Binder design review for small ribosomal subunit protein bS16

The target is small ribosomal subunit protein bS16 from Myxococcia.

Target sequence, possibly a single domain of the protein: MMVKIRLARVGTKKTPIYRVVVTDSRAPRDGKHIELIGLYDPRAKDASKTLVLDRDRLSHWQKVGAQLSEEVTNLVKRNPAVAAAS

Starting design, a minibinder of 93 residues: GRSRLLMIKAPNYTIAINIWPHRVRGERMARLFAMFRFADGDAIPMMARAPESEVYSVIREFFREIAAEHPEVFANRKVEVEEEEGEAEEGEQ

This is the structural model for those sequences.
């Protein structure tokens, strides 16, 4: 099973919120996800406050070979963990 | 588990709380992700893990923690609450 971590848009057009979701890459794009590990609000002024992410779960999936989308990769780079997870 | 998004909209803030119920070795758990967003541009992300039966207590604690800096979350008498189901596979842990 090929695991992918991507953003999934939720909410309405005037309140765009994104879920950080773990999915099976073989599943349809609009299919169900395996796990929800975070939320991202791109409109927050302070970049350090745009993301809430379960870093333990992110680390777990990365260790088992999950591929992060480009958007998630950049988002994680911009929002480093406050407490070390490794 | 099926995730749920609770949107609480007031004139001076918007709160998004995503609740992801799932099982851990048969036990019903939930993971909560919250984003509190205020008219002054401040945004406060919060996260918690809890038994599913304790979800509303955790949400109350989020509000209590926020109220120290943003007491308006308790002051509004007219708020809109929307609930949306998100895309989700049943989670296996």
């Amino acid at each position: 099973m090929m695991v992918k971590i991507r953003l999934a848009r939720v909410g309405t057009k005037k309140t765009p919120i994104y879920r950080v979701v773990v999915t099976d890459s073989r599943a349809p794009r609009d299919g169900k996800h395996i796990e929800l590990i975070g939320l991202y609000d791109p409109r927050a002024k302070d970049a350090s406050k745009t993301l809430v992410l379960d870093r333990d779960r992110l680390s777990h999936w990365q260790k088992v070979g999950a591929q992060l989308s480009e958007e998630v990769t950049n988002l994680v780079k911009r929002n480093p963990a406050v407490a070390a997870a490794s | 588990g099926r995730s749920r998004l609770l949107m609480i909209k007031a004139p001076n803030y918007t709160i998004a709380i995503n609740i992801w119920p799932h099982r851990v070795r048969g036990e019903r758990m939930a993971r909560l992700f919250a984003m509190f967003r205020f008219a002054d541009g401040d945004a406060i992300p919060m996260m918690a893990r809890a038994p599913e039966s304790e979800v509303y207590s955790v949400i109350r604690e989020f509000f209590r923690e926020i109220a120290a800096e943003h007491p308006e979350v308790f002051a509004n008498r007219k708020v809109e609450v929307e609930e949306e189901e998100g895309e989700a596979e049943e989670g296996e842990q």

All structures and binding effects described here are computed predictions, and none has been measured.

Step 1 makes the mutation F33D in the starting design, which serves as the first reference. F33, on the binder's third strand, lies against target residues L36, I37, G38, L39, V52 and D54. Computed binding goes down sharply, and the mutation is dropped. The variant cannot be placed on the target with confidence, so there are no new contacts to inspect. The likely cause is that a large aromatic ring covering a mostly hydrophobic patch gives way to a short, charged group that is costly to bury and would sit near the target's acidic D54.

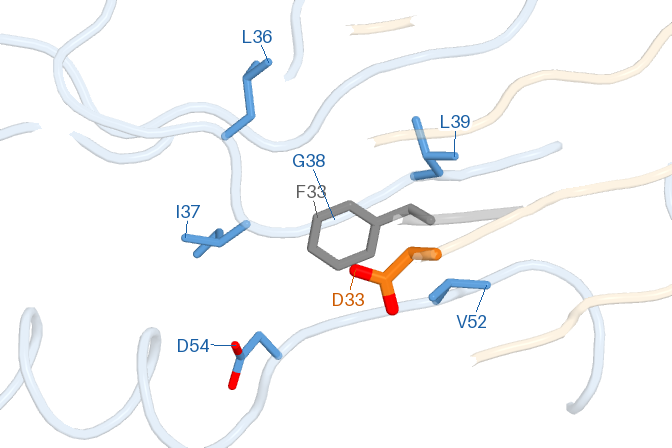
Binder mutation F33D, with the old side chain in gray, the new one in orange, and target residues L36, I37, G38, L39, V52 and D54 in blue. In every panel, a dashed line is a polar contact in that particular model; the discussion ignores those that don't recur across predictions.

Step 2 tries R31H on the same strand. Binder R31 forms salt bridges with target E35 and D54 and a hydrogen bond to the backbone of target L36, though it also lies against the target's like-charged R57. The variant scores below the reference and is set aside. Histidine offers only a hydrogen bond to target D54, while other parts of the binder pick up contacts with target K32, A44 and K45. Being shorter and mostly uncharged, it probably cannot replace arginine as a link between the target's acidic side chains.

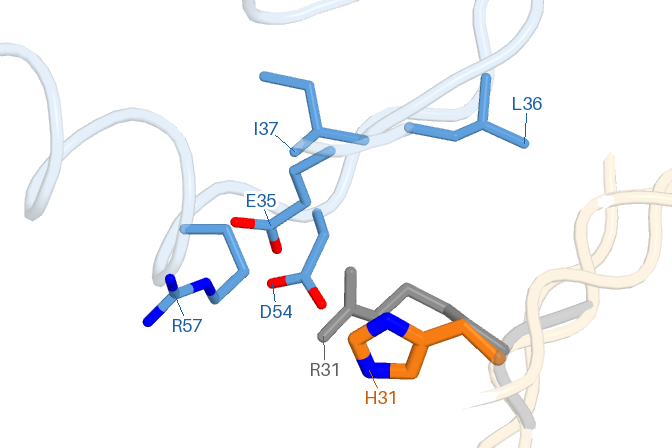
Binder mutation R31H with target residues E35, L36, I37, D54 and R57.

Step 3 introduces A43D on the binder's fourth strand, where the alanine only grazes target A44 and K49. The predicted effect is strongly negative, so alanine stays. No reliable bound arrangement emerges, which leaves the reason uncertain. A nearby target lysine might seem to welcome an acid, but this spot may have too little room or too little water for a carboxylate.

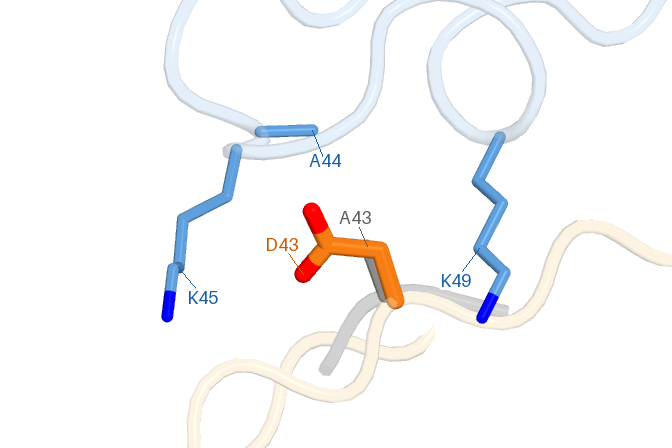
Binder mutation A43D with target residues A44, K45 and K49.

Step 4 changes the next binder residue with I44E. The isoleucine has no consistent contact with the target. This variant comes out ahead in the prediction and becomes the reference, so I44E is carried forward. The glutamate forms a salt bridge with target K49, which plausibly explains the gain: a hydrophobic side chain idle at the interface is replaced by one that complements a charged loop. Elsewhere, binder R37 gains contacts with target P16 and I17, and binder W20 with target I34, while binder R31 and M35 lose some of theirs.

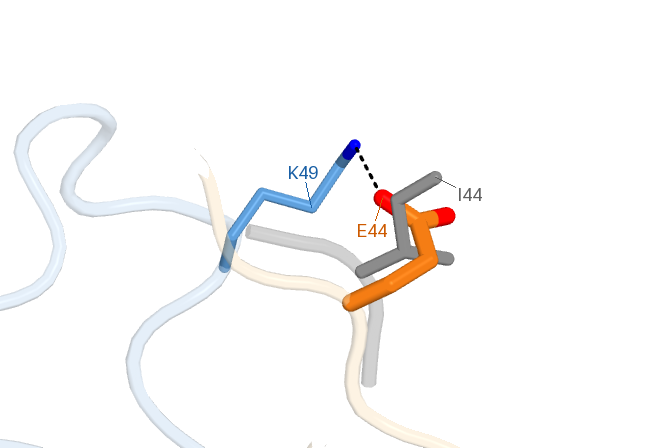
Binder mutation I44E with target residue K49.

Step 5 tests A43P. In the current reference, binder A43 rests against target A44. Computed binding goes down, and the mutation is not kept. Proline actually touches more of the target, reaching D41, A44 and K49, but the backbone hydrogen bond between binder G41 and target K45 disappears. Proline restricts the backbone and lacks an amide hydrogen, so it may distort this strand. Taken with the aspartate result, this suggests that the position suits a small, neutral residue with an ordinary backbone.

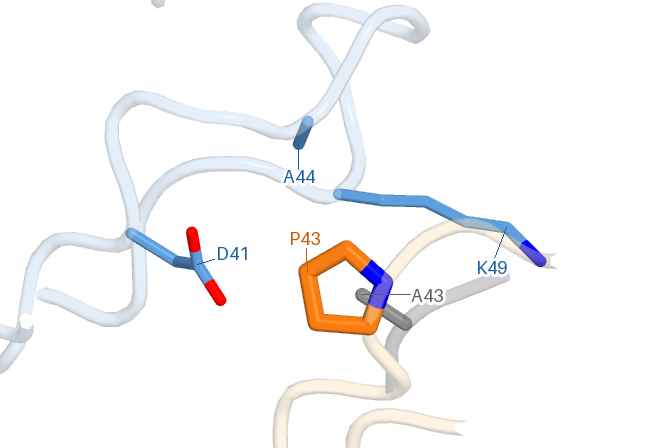
Binder mutation A43P with target residues D41, A44 and K49.

Step 6 combines R37W and A88N. Binder R37, on the third strand, forms a salt bridge with target D41, hydrogen bonds to the backbone of target P16 and touches target T15 and I17. Binder A88, on the fifth strand, has no lasting target contact. The pair scores far below the reference and is discarded. The binder shifts on the target, with the tryptophan touching only target D41 and the asparagine brushing target G31 and H33. Losing the arginine's polar contacts is a plausible cause, but this step cannot separate the two mutations.

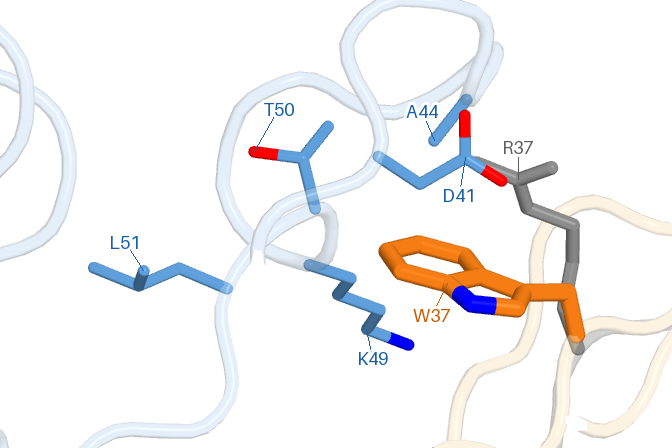
Binder mutation R37W, with the old binder laid onto the new pose, beside target residues D41, A44, K49, T50 and L51.

Step 7 pairs M29W, on the binder's third strand, with A68K, on its first helix. Neither original residue is in regular contact with the target. The predicted effect is positive, and both mutations pass into the new reference. The new side chains make no regular target contact either, and the binder loses the contact of its W20 with target I34 and the salt bridge of its E84 with target R19. The contacts do not explain the gain, and neither mutation can be credited alone.

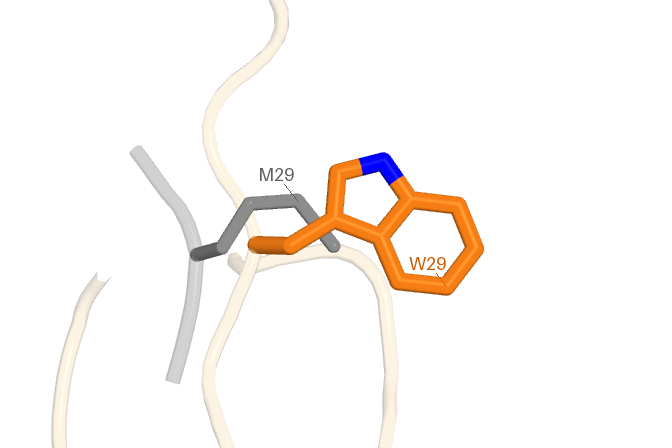
Binder mutation M29W, with no target residue close enough to be drawn.

Step 8 makes K9R on the binder's first strand, where the lysine lightly touches target T12. Computed binding is essentially unchanged, and the reference keeps its lysine. Arginine makes only glancing contact with target G11 and T12. Exchanging one long, positive side chain for another at the edge of the interface appears to matter little.

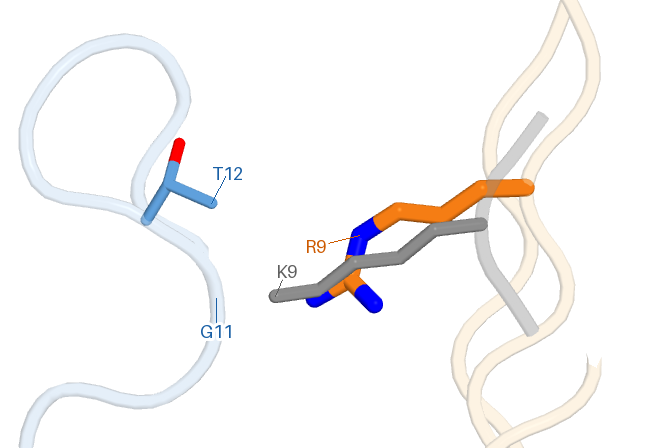
Binder mutation K9R with target residues G11 and T12.

Step 9 tries R37I alone. In the reference, binder R37 hydrogen bonds to the backbone of target T15 and P16, lies against target I17 and pairs with target D41, with the target's like-charged R43 close by. The variant comes out far behind in the prediction and is dropped. Isoleucine still touches target I17 and D41, but its side chain can form neither the hydrogen bonds nor the salt bridge. Tryptophan lost those interactions too, so the value of arginine here probably lies in its charge and its ability to donate hydrogen bonds at a distance.

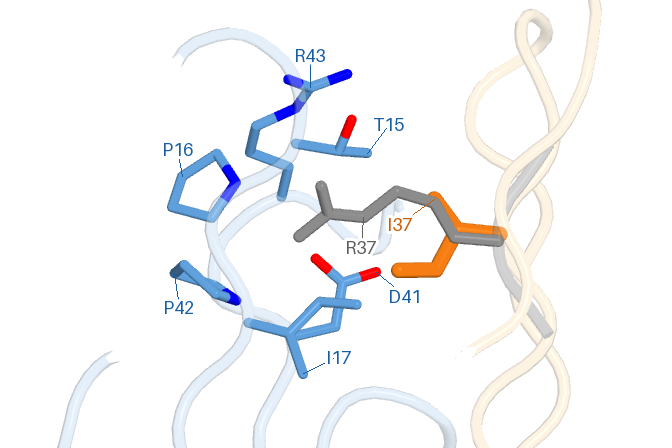
Binder mutation R37I with target residues T15, P16, I17, D41, P42 and R43.

Step 10 brings together L5E, on the first strand, and E89L, in the loop near the binder's C terminus. Binder L5 skims target V10 and R19, and binder E89 skims target H33 and I34. The variant scores about level with the reference, and neither mutation is adopted. The new glutamate forms a salt bridge with target R19, and the new leucine settles against target K32 and I34. Both look favorable, so either they add little or the two mutations offset each other.

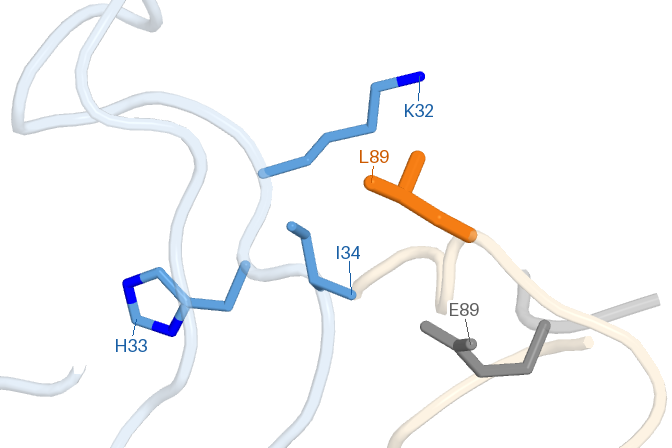
Binder mutation E89L, with the old binder laid onto the new pose, beside target residues K32, H33 and I34.

Step 11 places W20R on the binder's second strand, where the tryptophan lies across target H33, E35 and L36. Computed binding falls steeply, and tryptophan is retained. The arginine forms salt bridges with target E35 and D54 and a hydrogen bond to the backbone of target L36, but it also approaches target R57. Meanwhile binder R31 loses its bridge to target E35, and binder R49 its bridge to target D54. The new charge seems to compete for partners that were already engaged, at the cost of a broad aromatic surface.

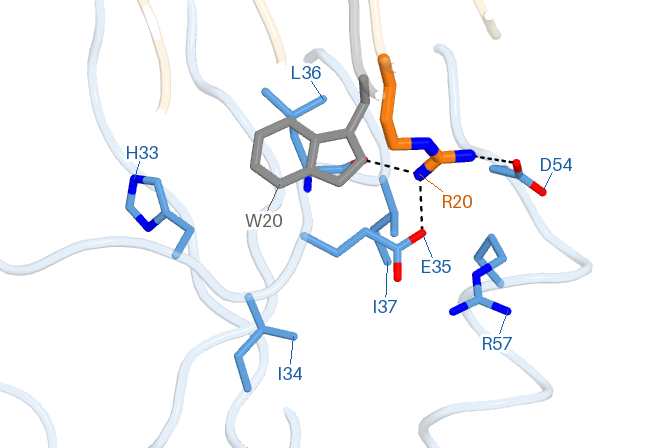
Binder mutation W20R with target residues H33, I34, E35, L36, I37, D54 and R57.

Step 12 makes N18Q, also on the second strand. Binder N18 sits against target L36. The variant scores above the reference and replaces it, so N18Q is carried forward. Glutamine touches the same target leucine, and the only added contact is between binder R37 and target D41. The extra methylene may let the amide fit more comfortably, though the contacts give no clear explanation.

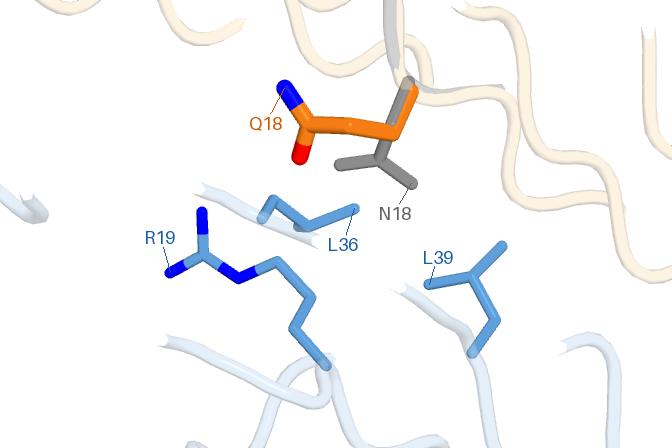
Binder mutation N18Q with target residues R19, L36 and L39.

Step 13 combines K9R with V24E, on the binder's second strand. In this reference, neither original residue keeps up a contact with the target. The pair comes out behind in the prediction and is not kept. The arginine brushes target V10, G11 and T12, while the glutamate finds no stable partner on the target. Binder Q18 gains contacts, but binder L5, W20 and M35 lose theirs with target V10, L36 and Y40, respectively. K9R was neutral on an earlier reference, which casts suspicion on V24E, although that mutation is not tested alone.

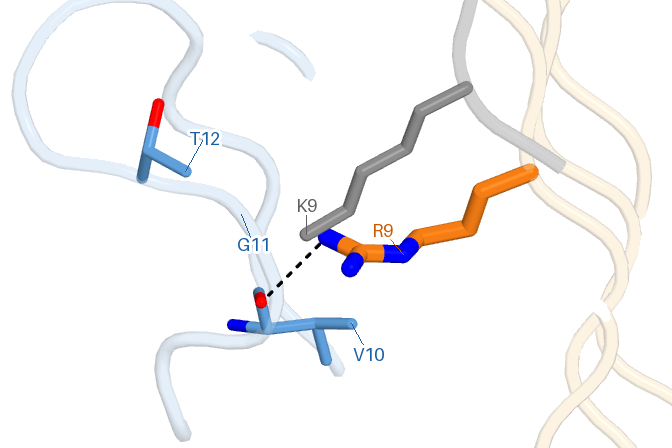
Binder mutation K9R, with the old binder laid onto the new pose, beside target residues V10, G11 and T12.

Step 14 tests G41H at the start of the binder's fourth strand. The glycine shares a backbone-to-backbone hydrogen bond with target K45. The predicted effect is negative, and glycine stays. Histidine holds no consistent target contact, and binder R37 loses its hydrogen bonds to the backbone of target T15 and P16, although binder K9 and Q18 form new ones elsewhere. Glycine may allow a backbone shape or a close approach to the target loop that a larger residue cannot match.

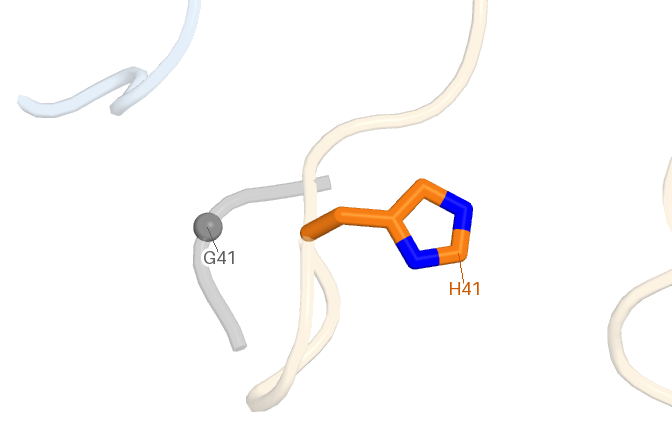
Binder mutation G41H, with the old binder laid onto the new pose and no target residue close enough to be drawn.

Step 15 introduces P45R and E87R. Binder P45, on the fourth strand, nestles against target K49, L51 and V52, and binder E87, on the fifth, touches target K32. Computed binding goes down, so both mutations are left behind. Binder R45 hydrogen bonds to the backbone of target S48 and L51 and still touches target K49, while binder R87 only grazes target K32, H33 and I34. Lost hydrophobic contact and added positive charge beside target lysines could each contribute, and the effect cannot be assigned to one mutation.

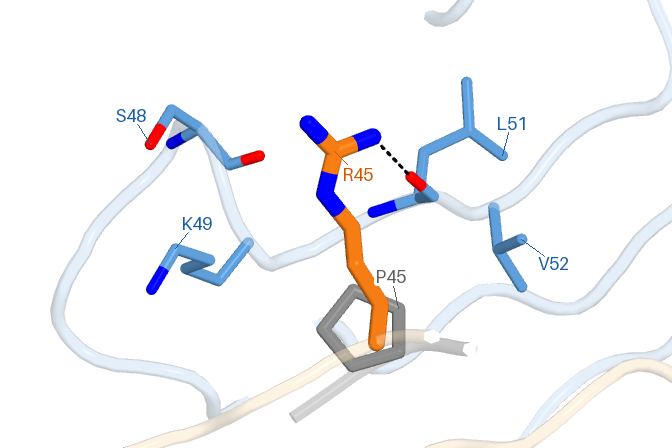
Binder mutation P45R with target residues S48, K49, L51 and V52.

Step 16 pairs L5F with K9R on the first strand. Binder L5 rests on target V10, and binder K9 has no regular partner on the target. The prediction shows about no change, and the reference stands. Phenylalanine reaches target R19 as well as V10, and the arginine lightly touches target G11, T12 and T15. This edge of the interface seems to tolerate different side chains without rewarding the added contact.

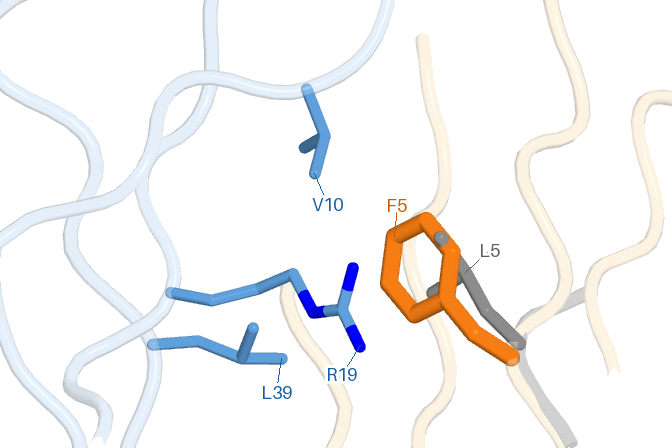
Binder mutation L5F with target residues V10, R19 and L39.

The best design overall is the one from step 12, carrying N18Q, M29W, I44E and A68K. It comes out far ahead of the starting design in the prediction, and its interface is modelled with confidence.

Final sequence: GRSRLLMIKAPNYTIAIQIWPHRVRGERWARLFAMFRFADGDAEPMMARAPESEVYSVIREFFREIAKEHPEVFANRKVEVEEEEGEAEEGEQ

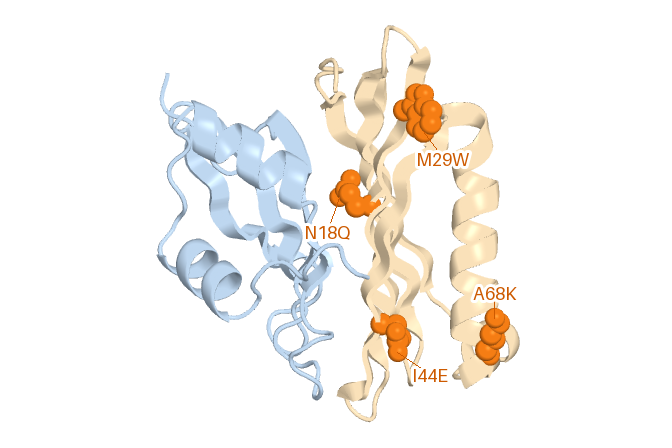
The whole final complex, with the target in pale blue, the binder in pale orange and the side chains that differ from the start as orange spheres.

The predictions favor a binder that covers the target's exposed strands with large hydrophobic side chains. Binder F33 lies over target L36 to L39 and V52, and binder W20 over target E35 and L36, with binder M35, P45 and M47 extending the covered surface. Around that center they favor long, charged side chains with specific partners: binder R37 for target D41 and the backbone of T15 and P16, binder R31 for target E35 and D54, and binder E44 for target K49. Beside target A44 and K45 they favor small residues, namely glycine at binder position 41 and alanine at 43. Glutamine is preferred to asparagine at binder position 18, and binder W29 and K68 are favored as a pair, in both cases for unclear reasons.

The largest predicted losses from single mutations come from putting a charge in place of binder F33, W20 or A43, or a hydrophobic side chain in place of binder R37. Histidine at binder position 31 or 41 and proline at 43 are also disfavored, whereas binder positions 5 and 9 appear tolerant. A new salt bridge is no guarantee of better computed binding, and the predictions argue against one that costs an aromatic contact and takes a target partner from another binder residue.